Side-chain replacements in a nanobody against a Moraxellaceae zinc-finger domain-containing protein

The target, which may be one domain of the full protein, has this sequence: MPLKKIPRHLATHLTLSCEQATKNISMSHEVTLPKSTQLRLKLHRMLCKECEQFYQNDKELSRIIDAHKQQ

The starting binder, a nanobody of 119 residues, has this one: QVQLVESGGGLVQAGGSLRLSCAASGYTDSIAYYGWYRQAPGKERELVAGIRTVVGSTYYADSVKGRFTISRDNAKNTVYLQMNSLKPEDTAVYYCAAITRDDGLREYWGQGTQVTVSS

Co-folded model of the target and the binder:
Amino acid sequence: MPLKKIPRHLATHLTLSCEQATKNISMSHEVTLPKSTQLRLKLHRMLCKECEQFYQNDKELSRIIDAHKQQ
Amino acid sequence: QVQLVESGGGLVQAGGSLRLSCAASGYTDSIAYYGWYRQAPGKERELVAGIRTVVGSTYYADSVKGRFTISRDNAKNTVYLQMNSLKPEDTAVYYCAAITRDDGLREYWGQGTQVTVSS
């Protein structure tokens, strides 16, 4: 199935809010998230393009910061 | 789209303290990270301390741990570097940098502020 046409409202209703998803993505750099939160976050990212873009952006930010530490 | 202005540098005796400030202006809502960097004459620029804006997590280089503290005032869009127990080796130009999320993680830099620690 293609998930790309599922509305954001449905993704929010079934998994996490977009606000919760972005906070959990950022927090994952500090702590290991509970498994249930990890699963809901994965589902939300599959259903919400904006939160998937935030996830990829935040991963790249972490790589940039890590590179600065190795100078 | 983002401007950073450092202040608080100067001449201080070893063992002394200084507090650097970095005021951000422009489209500051997209700032995901602030870092303090320093460059001494003849050396490469190094990351001294950093802070992520969403969760507030901090990083410190080993050479400054326990002596320097990065902090942030969200209301003023200002980041601080409290530098205590200063050593002559801390002498450098200190730069504030910010990374913004909305424009492809673009890096913005201040002009720098000189810190000189005399023995």
């Amino acid at each position: 199935m293609p998930l790309k046409k599922i509305p954001r409202h449905l993704a929010t209703h079934l998994t996490l809010s977009c606000e919760q998803a972005t906070k959990n993505i950022s927090m994952s750099h500090e702590v290991t998230l509970p498994k249930s939160t990890q699963l809901r976050l994965k589902l939300h990212r599959m259903l919400c393009k904006e939160c998937e873009q935030f996830y990829q952006n935040d991963k790249e930010l972490s790589r940039i910061i890590d590179a600065h530490k190795q100078q | 789209q983002v401007q950073l202005v450092e202040s608080g540098g100067g001449l201080v005796q070893a063992g002394g303290s200084l507090r650097l400030s970095c005021a951000a202006s422009g489209y500051t809502d997209s700032i995901a990270y602030y870092g303090w960097y320093r460059q001494a004459p003849g050396k490469e620029r190094e990351l001294v301390a950093g802070i992520r804006t969403v969760v507030g997590s901090t990083y410190y280089a080993d050479s400054v741990k326990g002596r320097f503290t990065i902090s942030r005032d969200n209301a003023k869009n200002t980041v601080y570097l409290q530098m205590n127990s200063l050593k002559p080796e801390d002498t450098a130009v200190y730069y504030c940098a910010a990374i913004t999320r909305d424009d492809g993680l673009r890096e913005y830099w201040g002009q720098g502020t000189q810190v000189t620690v005399s023995s």

The site is mostly helical and draws on two stretches of the target, E19 to V31 and F54 to Q71. Numbering runs sequentially along each chain and follows no antibody scheme. All structures and outcomes here come from computational prediction, and none from an assay.

Is V54Y, in the binder's CDR2, predicted to be deleterious to binding? No; it is advantageous. Valine rests against target S26, whereas the longer tyrosine reaches target T22, K23 and F54 and hydrogen bonds to T22. Bridging both stretches of the site plausibly accounts for the gain. This mutant becomes the current lead.

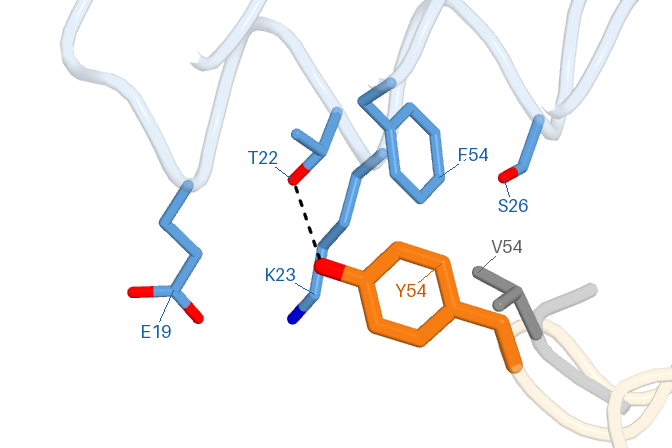
V54Y, with the old side chain in gray, the new one in orange, and target E19, T22, K23, S26 and F54 in blue. Only one of the repeated predictions is pictured each time, with dashes for its possible hydrogen bonds; only those that persist from model to model count as bonds in the text.

Is predicted binding enhanced by V55I, next door in CDR2? Yes, it is enhanced. Both side chains lie against target S26 and M27, so no new partner explains the result, though isoleucine's extra carbon may fit the nonpolar methionine more snugly. The current lead now carries V54Y + V55I.

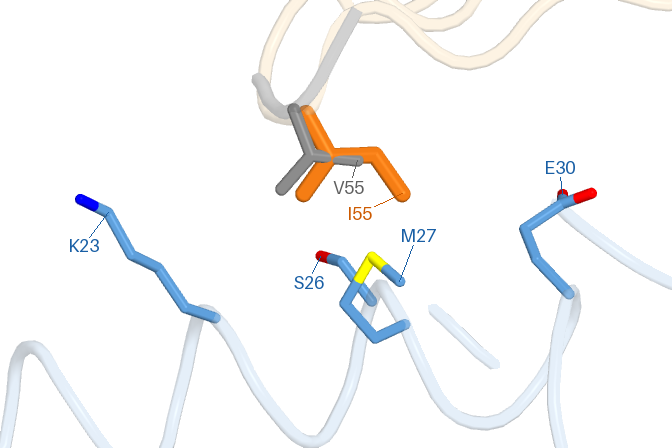
V55I beside target K23, S26, M27 and E30.

Can L105I, in CDR3, be regarded as beneficial for engaging the target? No, it is predicted to be detrimental. Either isomer touches target N57, E60, L61 and I64. However, binder R101 loses its salt bridge to target D58, along with packing and a hydrogen bond to N57, while binder Y33 gains contact with target L61. Branching nearer the backbone may disturb the loop. Leucine stays.

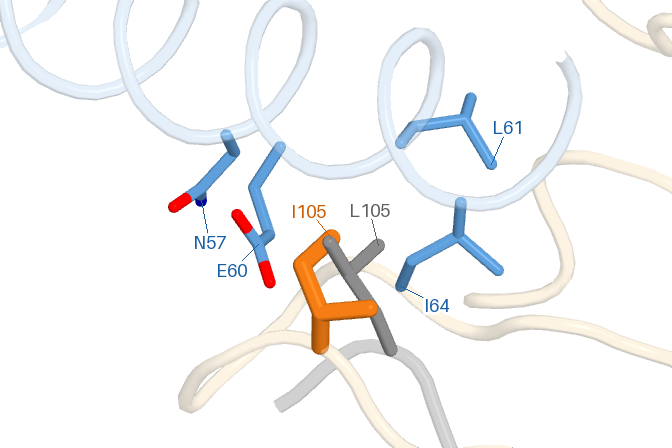
L105I beside target N57, E60, L61 and I64.

How would Y54K change the modelled interaction? It likely wouldn't change it. Lysine preserves the hydrogen bond to target T22 and the packing on T22, K23 and F54, and adds S26. Its long hydrocarbon stem seems able to stand in for the ring. The current lead keeps tyrosine.

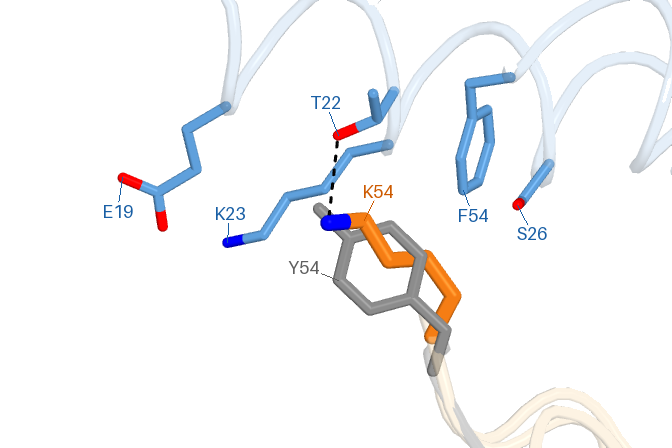
Y54K beside target E19, T22, K23, S26 and F54.

Is Y33W + G56D + S57R expected to be deleterious to binding? No; it is advantageous. In CDR1, tryptophan leans on target I65 as tyrosine did. In CDR2, position 56 has no lasting target contact before or after, while arginine at 57 keeps serine's contact with target E30, whose charge it complements, and extends to M27. Binder Y54 also gains a backbone hydrogen bond to target K23. This mutant alone cannot apportion the credit, and all three replacements join the current lead.

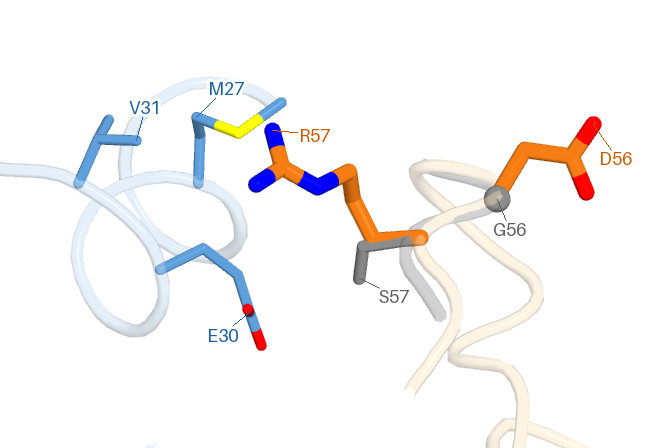
S57R and G56D with target M27, E30 and V31.

Is computed binding enhanced by A32L, in CDR1? No, it is greatly diminished. Leucine, like alanine, only grazes target L61. Elsewhere, binder Y54 trades its hold on target T22 for a hydrogen bond to D58 and contact with L61, and binder R52 leaves target I65. The added bulk appears to rearrange the interface without making a useful contact of its own. Alanine stays.

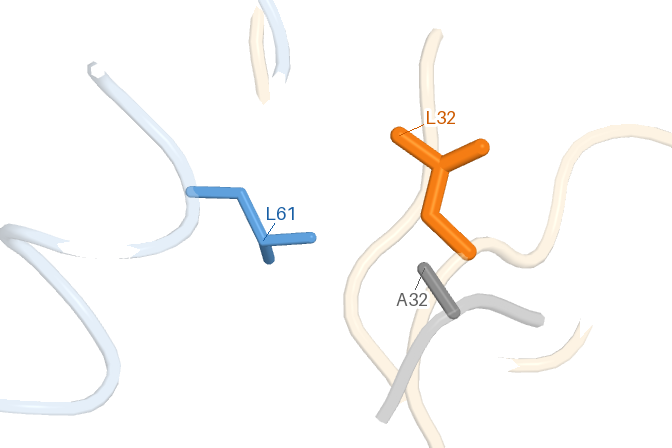
A32L beside target L61.

Can Y54Q + I55S + Y59D, all in CDR2, be regarded as beneficial? No, the prediction is strongly detrimental. Glutamine still hydrogen bonds to target T22 and touches T22 and F54, but exchanges K23 for S26. Serine hydrogen bonds to target S26 but gives up M27. Aspartate turns packing on target K69 into a salt bridge, yet sits near the similarly negative E30. Binder R52 also loses target I65. Lost nonpolar contact and charge repulsion may both contribute, but no single replacement can be blamed, and none is kept.

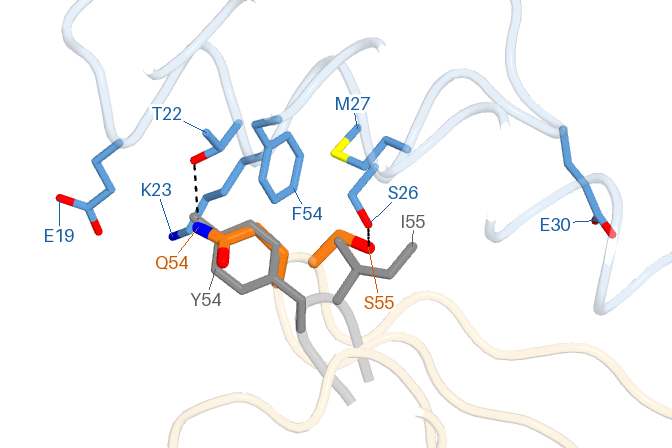
Y54Q and I55S with target E19, T22, K23, S26, M27, E30 and F54.

How would Y59I change the interaction with the target? It would be expected to weaken it. Isoleucine still meets target K69, but binder L47, in the framework, loses contact with target H68. The broad tyrosine ring may support this end of the interface better than a short branched chain, and it is retained.

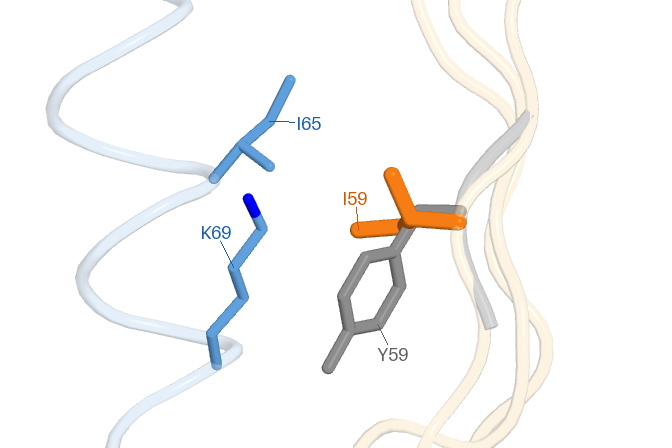
Y59I beside target I65 and K69.

Is R101L, in CDR3, deleterious to predicted binding? Yes, severely so. Leucine retains packing on target F54 and N57 and the backbone hydrogen bond to N57, and adds L61. It cannot supply arginine's side-chain hydrogen bond to target N57 or the salt bridge to D58. Binder Y54 also loses its hydrogen bond to target T22 and its contacts with K23. Nonpolar contact appears a poor substitute for these polar bonds, so arginine stays.

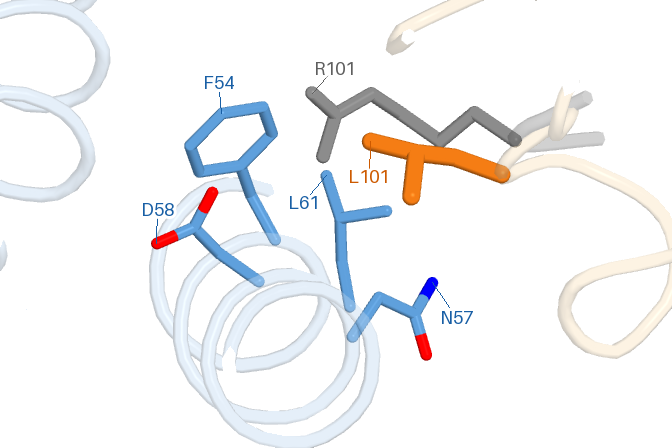
R101L beside target F54, N57, D58 and L61.

Is modelled binding enhanced by Y54I? No, it is diminished. Isoleucine touches target K23 and F54, but loses T22 altogether, as well as the backbone hydrogen bond to K23. Binder R57 also parts from target M27. Hydrophobicity without tyrosine's reach seems insufficient, and the current lead is unchanged.

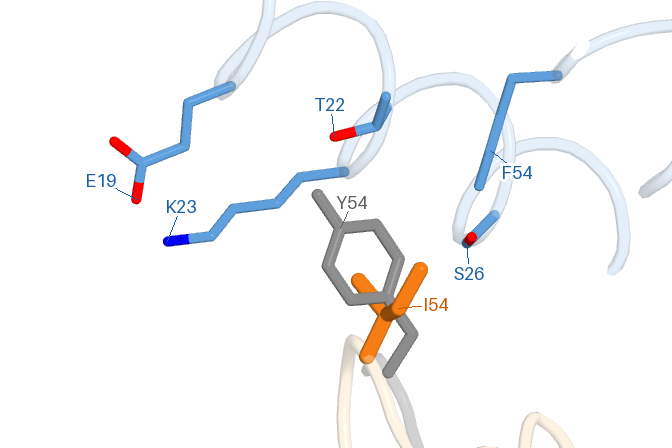
Y54I beside target E19, T22, K23, S26 and F54.

Can Y54D be regarded as beneficial for engagement? No, it is computed to be highly detrimental. Aspartate exchanges all of tyrosine's contacts for a hydrogen bond to target S26 and brings negative charge close to target D58. Binder R57 again loses target M27. Repulsion probably compounds the lost packing, and the mutant is set aside.

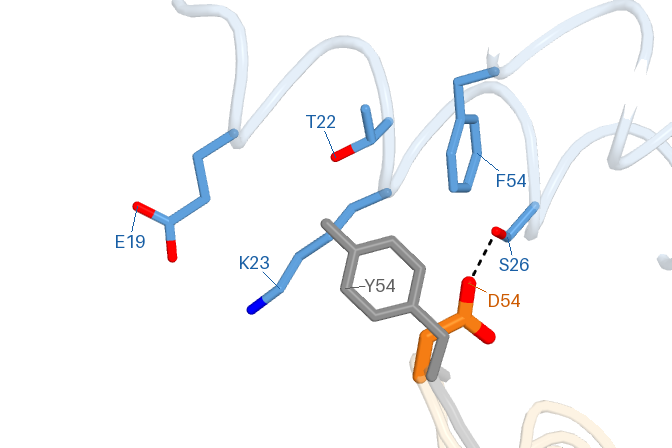
Y54D beside target E19, T22, K23, S26 and F54.

How would W33Q, in CDR1, change the predicted interaction? It would weaken it sharply. Tryptophan lies against target I65, a nonpolar partner that polar glutamine may cover poorly. The mutant cannot be placed reliably on the target, however, so there are no new contacts to test that explanation. Tryptophan stays.

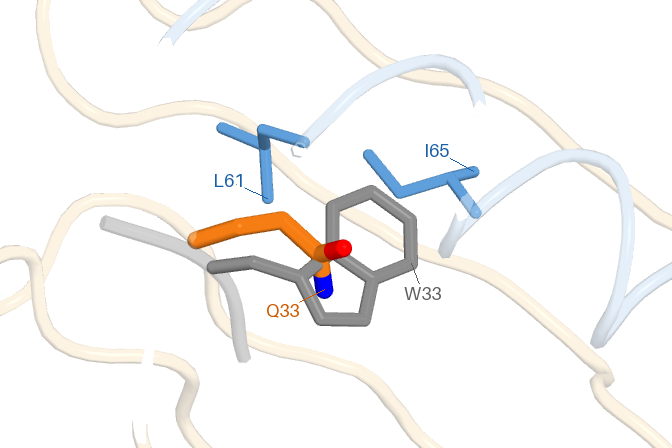
W33Q with target L61 and I65.

Is Y54F predicted to be deleterious to binding? No, it is neutral. Removing the hydroxyl removes the hydrogen bond to target T22, but phenylalanine still covers target T22, K23 and F54, adds S26, and keeps the backbone hydrogen bond to K23. This suggests that packing matters more here than the hydroxyl. Tyrosine remains in the current lead.

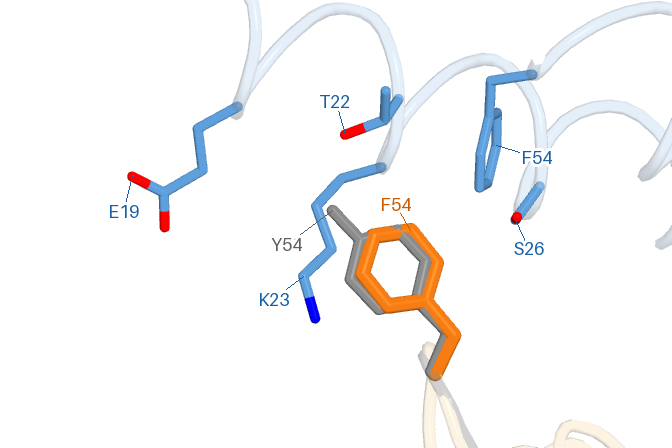
Y54F beside target E19, T22, K23, S26 and F54.

Is computed binding enhanced by R57S, which restores the starting residue? No, it is diminished. Serine touches and hydrogen bonds to target E30 but does not reach M27, and the backbone hydrogen bond between binder Y54 and target K23 disappears. This isolates arginine as useful alongside binder W33 and D56, while leaving the value of Y33W and G56D open. Arginine is kept.

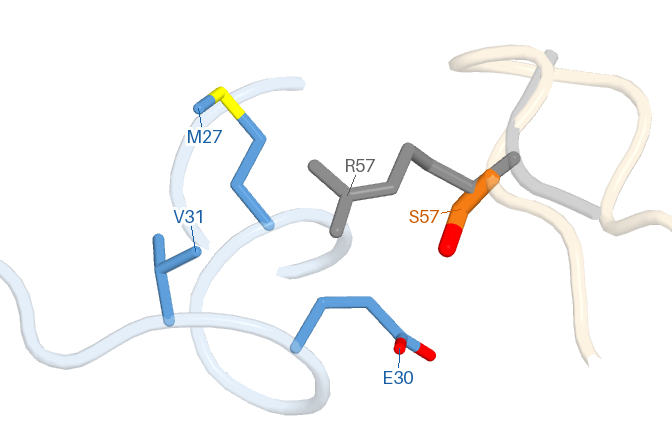
R57S beside target M27, E30 and V31.

Can R101A be regarded as beneficial for engaging the target? No, it is predicted to be very detrimental. Alanine merely brushes target N57, giving up the hydrogen bonds there, the packing on F54 and the salt bridge to D58. Binder Y54 loses its backbone hydrogen bond to target K23, although binder R52 gains target L61. Together with R101L, this points to a need for arginine's reach and polar tip. The current lead stands.

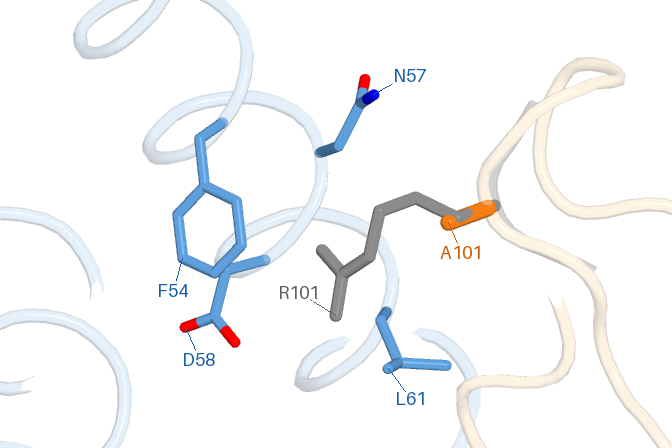
R101A beside target F54, N57, D58 and L61.

How would Y54R change the modelled interaction? It would weaken it. Arginine hydrogen bonds to target T22 and the backbone of E19, and lies against target K23, S26 and F54. It lacks the backbone hydrogen bond to K23 and the packing on T22. Tyrosine, phenylalanine and lysine all make that packing contact, so fit is a likelier cause than positive charge. The replacement is not kept.

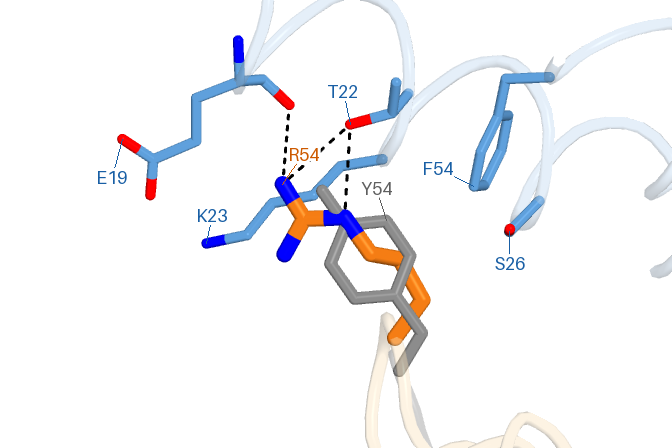
Y54R beside target E19, T22, K23, S26 and F54.

The best design overall carries Y33W + V54Y + V55I + G56D + S57R. Its interface is modelled with confidence, and it is predicted to bind far better than the starting nanobody.

Its sequence is: QVQLVESGGGLVQAGGSLRLSCAASGYTDSIAWYGWYRQAPGKERELVAGIRTYIDRTYYADSVKGRFTISRDNAKNTVYLQMNSLKPEDTAVYYCAAITRDDGLREYWGQGTQVTVSS

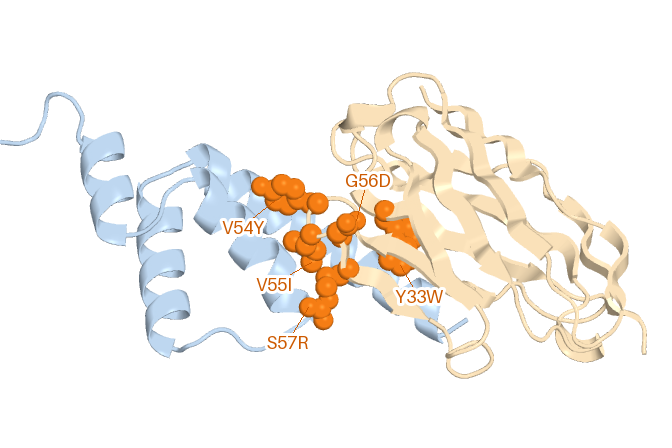
The whole final complex, with the target in pale blue, the binder in pale orange, and side chains that differ from the start as orange spheres.

The predictions favor a binder whose CDR2 spans both stretches of the site. Binder position 54 does best with a side chain that packs on target T22, K23 and F54 together, as tyrosine, phenylalanine and lysine do. Isoleucine at binder position 55 and arginine at 57 suit the patch formed by target S26, M27 and E30. In CDR3, the preference is for arginine at 101, bonding to target N57 and D58, and leucine at 105. Aromatic residues at binder positions 33 and 59 suit target I65 and K69. Binder Y37, L47, R52 and I99 also line the interface, but alternatives there are untested.

The predictions disfavor leucine's bulk at binder position 32, glutamine at 33, isoleucine at 59 or 105, and nonpolar substitutes for arginine at 101. At binder position 54, they argue against short branched chains, arginine and above all aspartate, which brings a like charge close to target D58.